Substitutions in a minibinder against an Enterococcus durans carbohydrate-binding protein

The target is a carbohydrate-binding protein from Enterococcus durans, possibly just one domain of it. The site is a stretch of beta strands and adjoining loops, with a mix of nonpolar, polar and acidic side chains.

Target sequence: MHYAIYRDGIRIGVSETNEFEDTNLDASTTYTYQVKAINQSGSSDFSQAITIKTLDEDSQGNTWTTNQAYSIGSIVTYGGSSYRCLQAHTSIAGWTPDIVPALWEKIS

The binder is a 66-residue minibinder that meets this site mainly through two strands, the first of which pairs with the target's backbone.

Starting design: QKILLFFFLFKKKGGYKPSISAYNLQKKGDYKEALKEFKEMFKDEEDKEEVEKNLKEFEKELKKLQ

Co-folded model of the target and the binder:
């Protein structure tokens, strides 16, 4: 027996176990899943649909990192504060958001 | 982001009916809410023993994610 997994009405995969990991999902997005059980006799009807919403980007811990490209409006956390990117740039070690006000605006 | 889906089978006349539950892998420490949602989803299921068996299995898998 195996399961066919559907996301928003589209078959996205198959699992030979009782679980499946869906990856590369967008933030702040609602997804609807359902499944069919499949054996040698055929496939079942769809399960009940379940709806789940992913976290927004702020809740994912957008911790400032070095060598990361940031666009205007990007939000990061650093040292317990949140910052908004003011100019597109690639981050450099030692140029942290708290000491580079030309690049980062403290928002909390 | 990653969502973990769990599948369950309920014995029905003429075969099995699948069911599904979901857990957002980025919501650390939130597996108790997932268990609460499972209980609510299946509160009207006639096969209470199967629901309890599946609930225990679900809780076991969620605790591994800690």
């Amino acid at each position: 027996m195996h399961y066919a997994i559907y996301r928003d009405g589209i078959r996205i995969g198959v699992s030979e176990t009782n679980e499946f990991e869906d990856t590369n999902l967008d933030a702040s997005t609602t997804y609807t899943y359902q499944v069919k059980a499949i054996n040698q006799s055929g496939s079942s009807d769809f399960s009940q649909a379940i709806t789940i919403k992913t976290l927004d980007e702020d809740s994912q811990g957008n911790t400032w990192t070095t060598n990361q490209a940031y666009s205007i409006g990007s939000i990061v956390t650093y040292g317990g504060s949140s910052y908004r990117c003011l100019q597109a740039h690639t981050s450099i070690a030692g140029w942290t958001p708290d000491i580079v006000p030309a690049l980062w605006e403290k928002i909390s | 982001q990653k969502i973990l889906l769990f599948f369950f089978l309920f014995k029905k006349k003429g075969g099995y009916k699948p069911s599904i539950s979901a857990y957002n892998l980025q919501k650390k420490g939130d597996y108790k809410e997932a268990l609460k949602e499972f209980k609510e989803m299946f509160k009207d299921e006639e096969d209470k023993e199967e629901v309890e068996k599946n609930l225990k299995e679900f809780e076991k898998e969620l605790k591994k994610l800690q």

All structures and binding effects here are computed, not measured, and may be mistaken. Each variant is made from the best design so far and compared with it.

The first variant is K39Y, in the binder's first helix, where the lysine has no lasting contact with the target. The binder ends up with about the same predicted binding as before, so the starting design stays. The tyrosine makes no lasting contact either, which probably explains why so different a side chain matters so little.

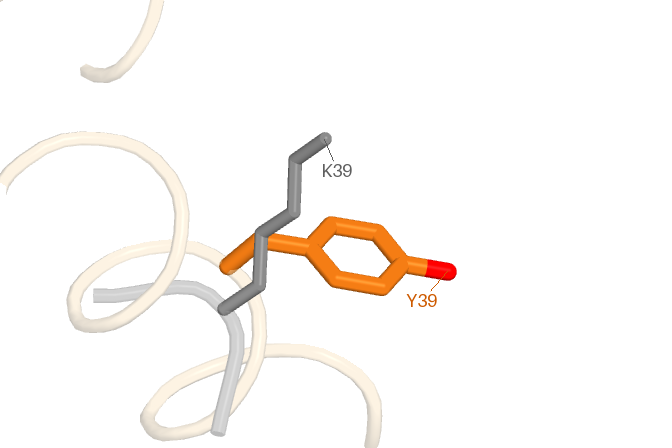
K39Y, with the old side chain gray and the new one orange; target residues are blue in close-ups, but none is near enough to appear here. Throughout, dashed lines are the polar contacts of just the one model drawn; the text follows the consensus of the predictions, so the two can differ.

The next variant is F7L+I20L+L55A+E61K. F7, in the first strand, lies against target Y3, I5, N18, E19, F20 and V35, and I20, in the second, against target Y33, Q34, V35 and I50. In the second helix, the binder's L55 has no steady partner, and E61 sits near the like charge of target E19. Swap in all four and the design is predicted to be a stronger binder, so it becomes the best design so far.

L7 keeps target Y3, N18 and E19, while L20 keeps the isoleucine's packing but loses a backbone hydrogen bond to target Q48. A55 remains out of contact. K61 hydrogen-bonds to target N18 and forms a salt bridge with target E19. Turning repulsion into attraction is a plausible source of the gain, but this variant cannot assign credit to any one substitution.

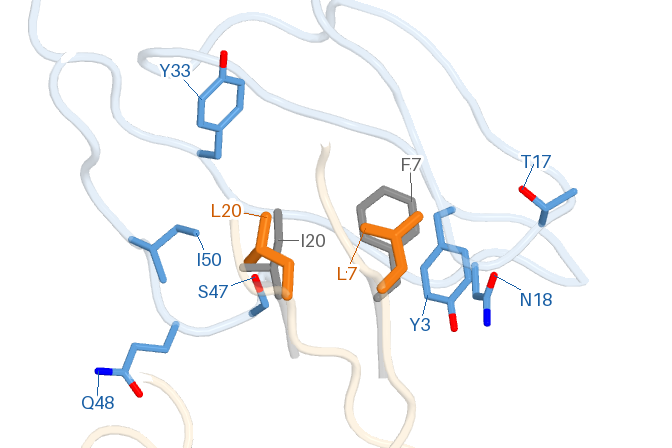
F7L and I20L, with target Y3, N18, Y33, Q48 and I50.

L7H puts a polar ring in place of the leucine that touches target Y3, N18 and E19. With L7H on the binder, predicted binding goes down. Yet the histidine also reaches target I5, F20 and V35 and hydrogen-bonds to the backbone of target T17 and E19. Burying a polar group means stripping away its water, and the new bonds may not repay that cost.

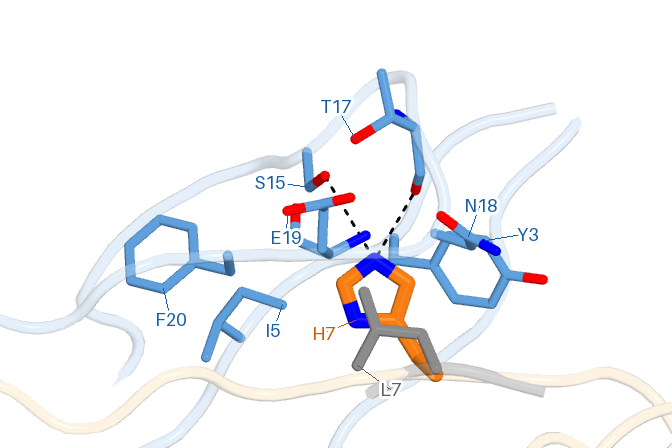
L7H among target Y3, I5, T17, N18, E19 and F20.

L7F replaces the same leucine, beside target Y3, N18 and E19, with the original phenylalanine. The binder ends up binding about as well as before in the prediction, and L7 stays. The ring regains target I5, F20 and V35 to no clear benefit, so either nonpolar side chain seems to serve. This suggests that the earlier gain came from somewhere among the other three substitutions.

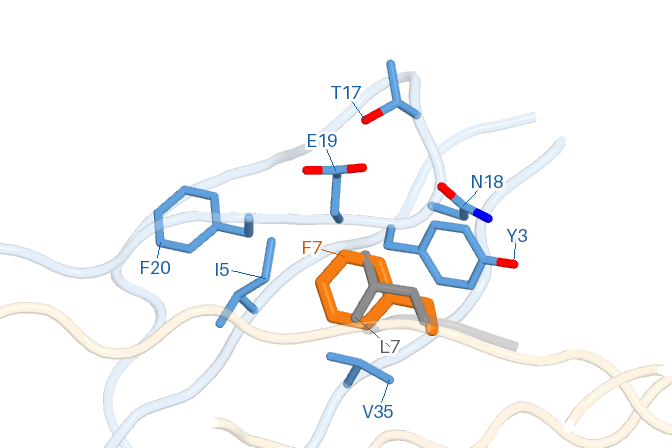
L7F with target Y3, I5, N18, F20 and V35.

In I3V+L5I+L20I+D47N, three substitutions fall in the strands. I3 rests on target L25, Y33 and I52, L5 on target F20 and Y33, and L20 on target Y33, Q34, V35 and I50, while loop residue D47 has no regular contact. Swap these in and the result is a weaker predicted binder. Each new strand residue keeps its predecessor's partners, and N47 has none. Elsewhere, L7 gains target V35 and Q1 loses target Q60. These contacts do not explain the loss or single out a cause.

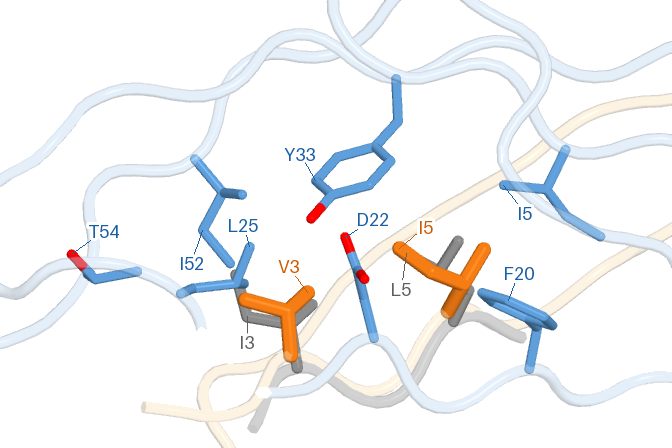
I3V and L5I beside target F20, D22, L25, Y33 and I52.

I3Q introduces an amide where isoleucine packs against target L25, Y33 and I52 and pairs its backbone with target D22. With I3Q on the binder, predicted binding falls sharply. The binder shifts, so that Q3 pairs with target N24 and L25, formerly the partners of Q1, and L5 takes over target D22. The strand has in effect slid by two residues, which keeps its alternating side chains facing the same way. Probably the nonpolar patch accommodates a leucine more readily than a glutamine.

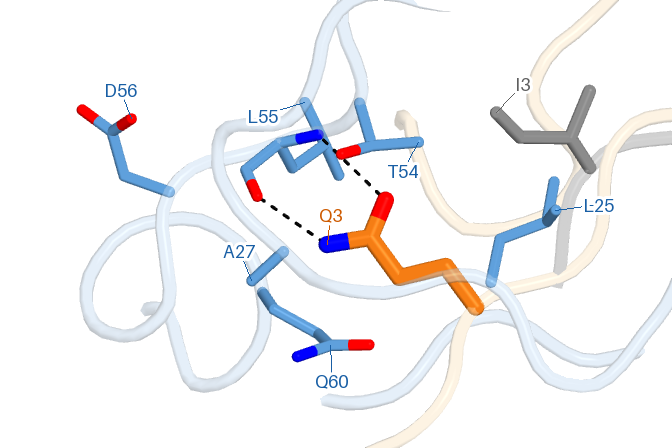
I3Q near target L25, A27, T54, L55 and Q60, with the old binder overlaid on the new pose.

I3H offers a histidine to the patch that I3 covers, target L25, Y33 and I52. Here the binder ends up with far worse predicted binding. The strand slides again, with H3 pairing with target N24 and L25 and hydrogen-bonding to target Q60, as L5 moves to target D22. A polar ring seems no better suited to the patch than an amide.

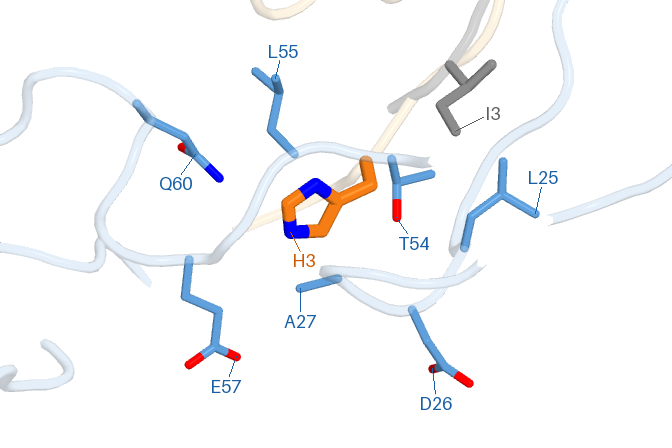
I3H near target L25, D26, T54 and Q60, with the old binder overlaid on the new pose.

P18L changes the second strand, where proline sits against target K36, A37, S44 and S47. Swap in leucine and the design is expected to be a much weaker binder. In the altered pose, L18 pairs with the backbone of target F20 and touches target F20 and Y33, a role that belonged to L5. Proline restricts the backbone and has no amide hydrogen to donate, so it may help by ruling out this alternative pairing.

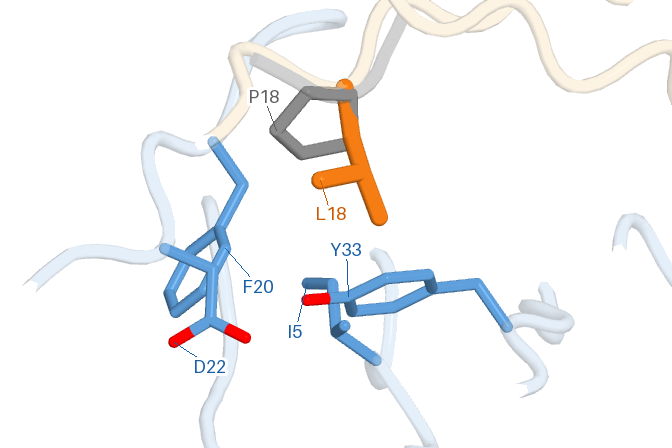
P18L with target I5, F20, D22 and Y33, the old binder superimposed on the new pose.

Q1T shortens the binder's first residue, which pairs with target N24 and L25, touches target T54, L55 and Q60, and hydrogen-bonds to the backbone of target L55. Q1T on the binder brings computed binding down. Threonine keeps the pairing and packs against target L25 and T54, but gives up target L55 and Q60. Glutamine's reach probably matters, and new contacts from binder I3 and N24 evidently do not compensate.

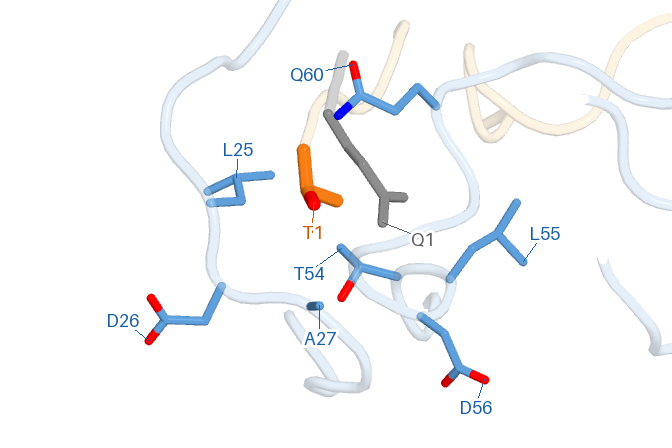
Q1T beside target L25, T54, L55 and Q60.

K27V alters a binder loop residue that leans on target L55. As for the outcome, the binder is predicted to bind worse. Valine still touches target L55, so the local contacts offer little explanation. Farther off, L9 loses target Y3 and M41 loses target I50, which may reflect a subtle change in how the binder sits.

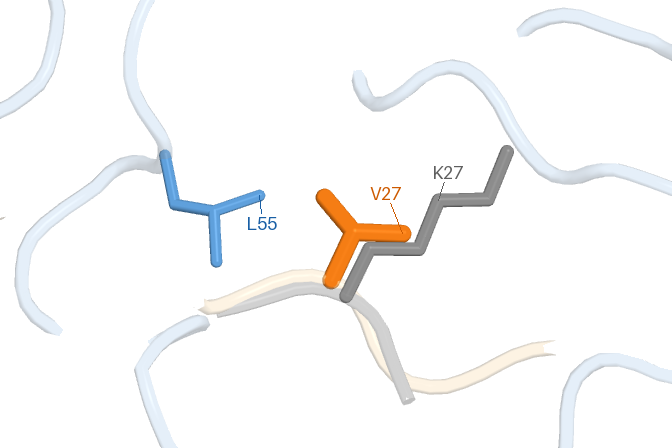
K27V and target L55, with the old binder overlaid on the new pose.

Q1S+I3W+P18H+K27V changes Q1 and K27, which both touch target L55, along with I3 on target L25, Y33 and I52 and P18 on target K36, A37, S44 and S47. Swap in this set and the design becomes a far weaker binder in the prediction. No reliable pose emerges, so there are no new contacts to read. All four positions have proved sensitive on their own, and the blame cannot be divided among them.

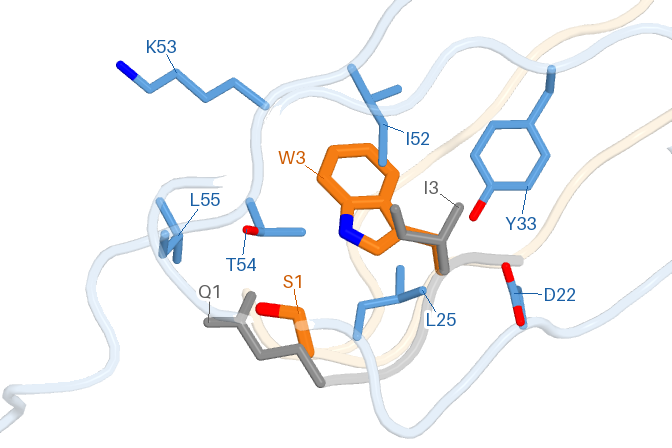
Q1S and I3W with target D22, L25, Y33, I52 and L55.

I3N places a short amide where isoleucine meets target L25, Y33 and I52. With I3N on the binder, modelled binding drops steeply. N3 moves over to target L25, T54 and Q60, Q1 loses its backbone pairing, and L5 again takes target D22. Three polar residues of different shapes now give the same slip, suggesting that a nonpolar side chain here holds the strand in register.

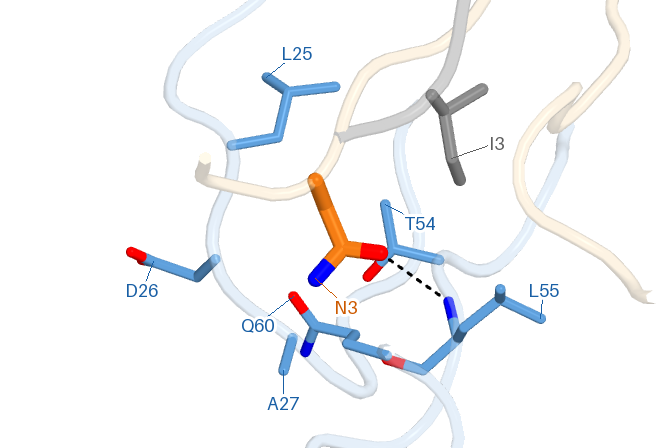
I3N near target L25, T54, L55 and Q60, the old binder superimposed on the new pose.

L7I+L9H+P18A+L20M spans both strands. L7 touches target Y3, N18 and E19, L9 covers target M1 and Y3, P18 lies by target A37 and its neighbours, and L20 sits on target Y33, Q34, V35 and I50. The binder ends up with poorer predicted binding. I7 trades target E19 for V35, H9 replaces packing with a hydrogen bond to target Y3, A18 only grazes the surface, and M20 keeps the same partners. Lost packing at positions 9 and 18 could be responsible, though neither is isolated.

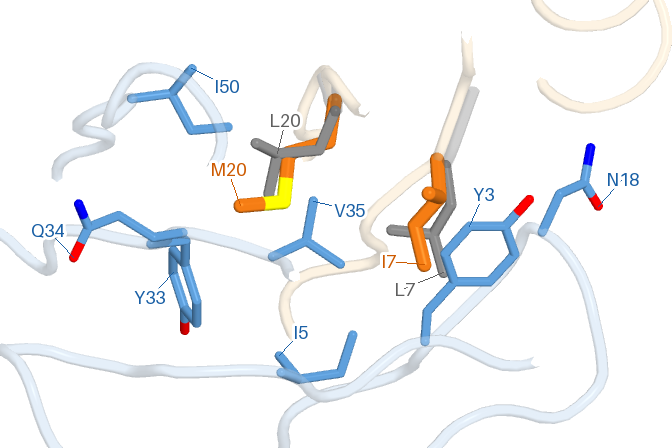
L7I and L20M with target Y3, N18, Y33, V35 and I50.

A22S adds a hydroxyl to a second-strand alanine that rests on target I52. Swap it in and the design is a stronger predicted binder, so A22S is carried forward in the best design so far. Serine only brushes target I50 and I52, and binder I3 loses its contact with target Y33. The contacts do not account for this improvement.

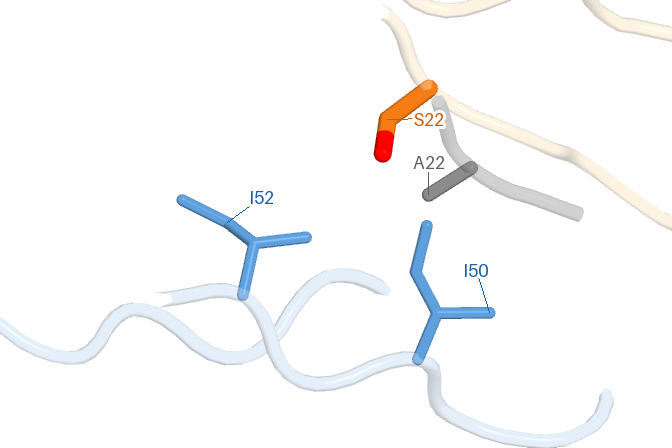
A22S beside target I50 and I52.

L7E brings a negative charge to the position where leucine contacts target Y3, N18 and E19. L7E on the binder sends predicted binding far down. Glutamate keeps those partners, adds target I5 and hydrogen-bonds to the backbone of target E19. The likely trouble is a partly buried charge beside an acidic target residue. That fits the order at this position, with leucine and phenylalanine ahead, histidine behind and glutamate far behind.

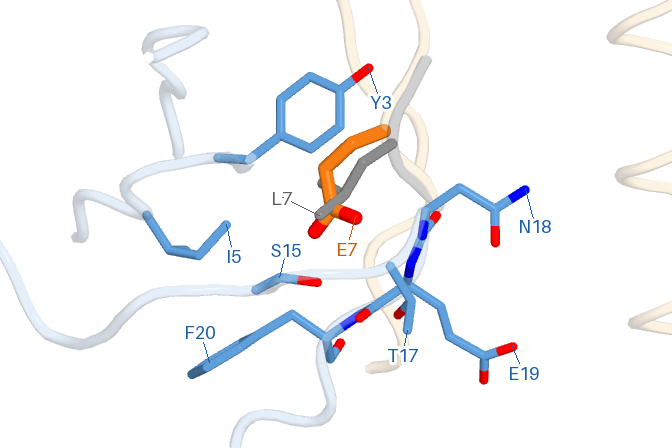
L7E among target Y3, I5, N18, E19 and F20.

N24F puts a large aromatic ring in the binder's second strand, where asparagine only skims target T54 and L55. The binder ends up binding much worse in the model. F24 packs against target I52 and T54, and smaller changes appear along the first strand, where F6 exchanges target N18 for E19. The ring may crowd binder Q1 and I3, which use the same target residues, but the contacts give no clear cause.

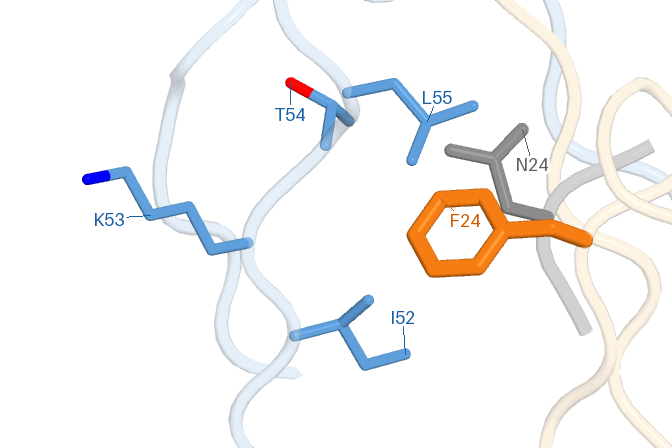
N24F with target I52, K53, T54 and L55.

I3V+L5I+L9F+S22A changes I3 on target L25 and I52, L5 on target F20 and Y33, L9 on target M1 and Y3, and S22 at the edge of target I50 and I52. Swap these in and the binder is predicted to bind much like the best design so far, which is retained. V3, I5 and A22 keep the same partners. F9 holds only target M1, while L7 gains target I5 and V35 and Y16 gains target M1. Since serine outdid alanine at position 22 on its own, gains and losses may be cancelling.

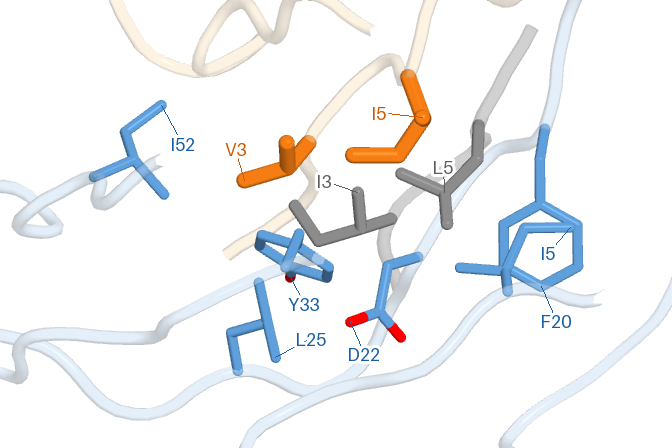
I3V and L5I with target I5, F20, L25, Y33 and I52.

I3L+S19M+L20F+S22V reshapes I3, on target L25 and I52, and enlarges three second-strand residues. L20 covers target Y33, Q34, V35 and I50, while S19 lightly touches target V35 and S47, and S22 target I50 and I52. With these on the binder, expected binding goes down. L3 picks up target Y33, F20 adds target S47 and Q48, V22 settles on target I50 and I52, and M19 stays marginal. However, L5 loses target F20 and K61 loses its hydrogen bond to target N18. Added bulk on one strand may disturb the fit elsewhere, though no single substitution can be blamed.

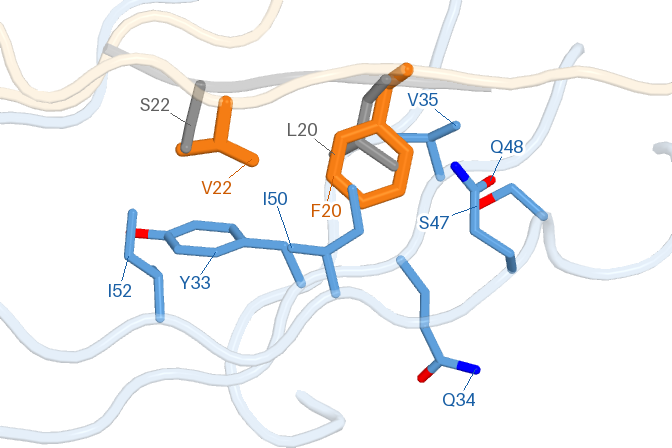
L20F and S22V with target Y33, V35, Q48, I50 and I52.

The best design overall is the start plus F7L+I20L+A22S+L55A+E61K. It is predicted to bind far better than the starting design, and its interface is modelled with confidence.

Final design: QKILLFLFLFKKKGGYKPSLSSYNLQKKGDYKEALKEFKEMFKDEEDKEEVEKNAKEFEKKLKKLQ

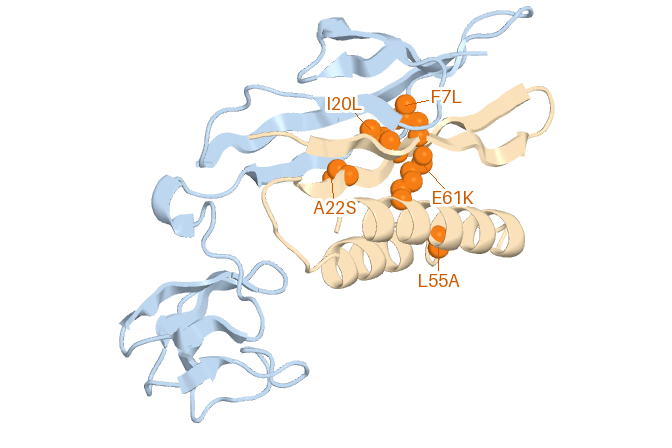
The final complex, with the target pale blue, the binder pale orange and the side chains that differ from the start as orange spheres.

Against this target, the predictions favor a binder whose residues 1, 3, 5 and 7 pair with the target backbone from L25 back to N18. Position 1 does better with glutamine than threonine. Position 3 wants an aliphatic side chain such as isoleucine against target L25 and I52, and position 7 wants leucine or phenylalanine. Leucines at positions 5, 9 and 20 supply further nonpolar packing. The predictions also favor proline at 18, serine at 22 and lysine at 27. Lysine at 61 complements target E19, although its benefit is never tested alone.

They argue against polar residues at position 3, polar or acidic ones at 7, replacing the proline, and phenylalanine at 24. Extra contacts do not by themselves improve predicted binding, and every variant that moves the binder's strands onto new backbone partners fares far worse.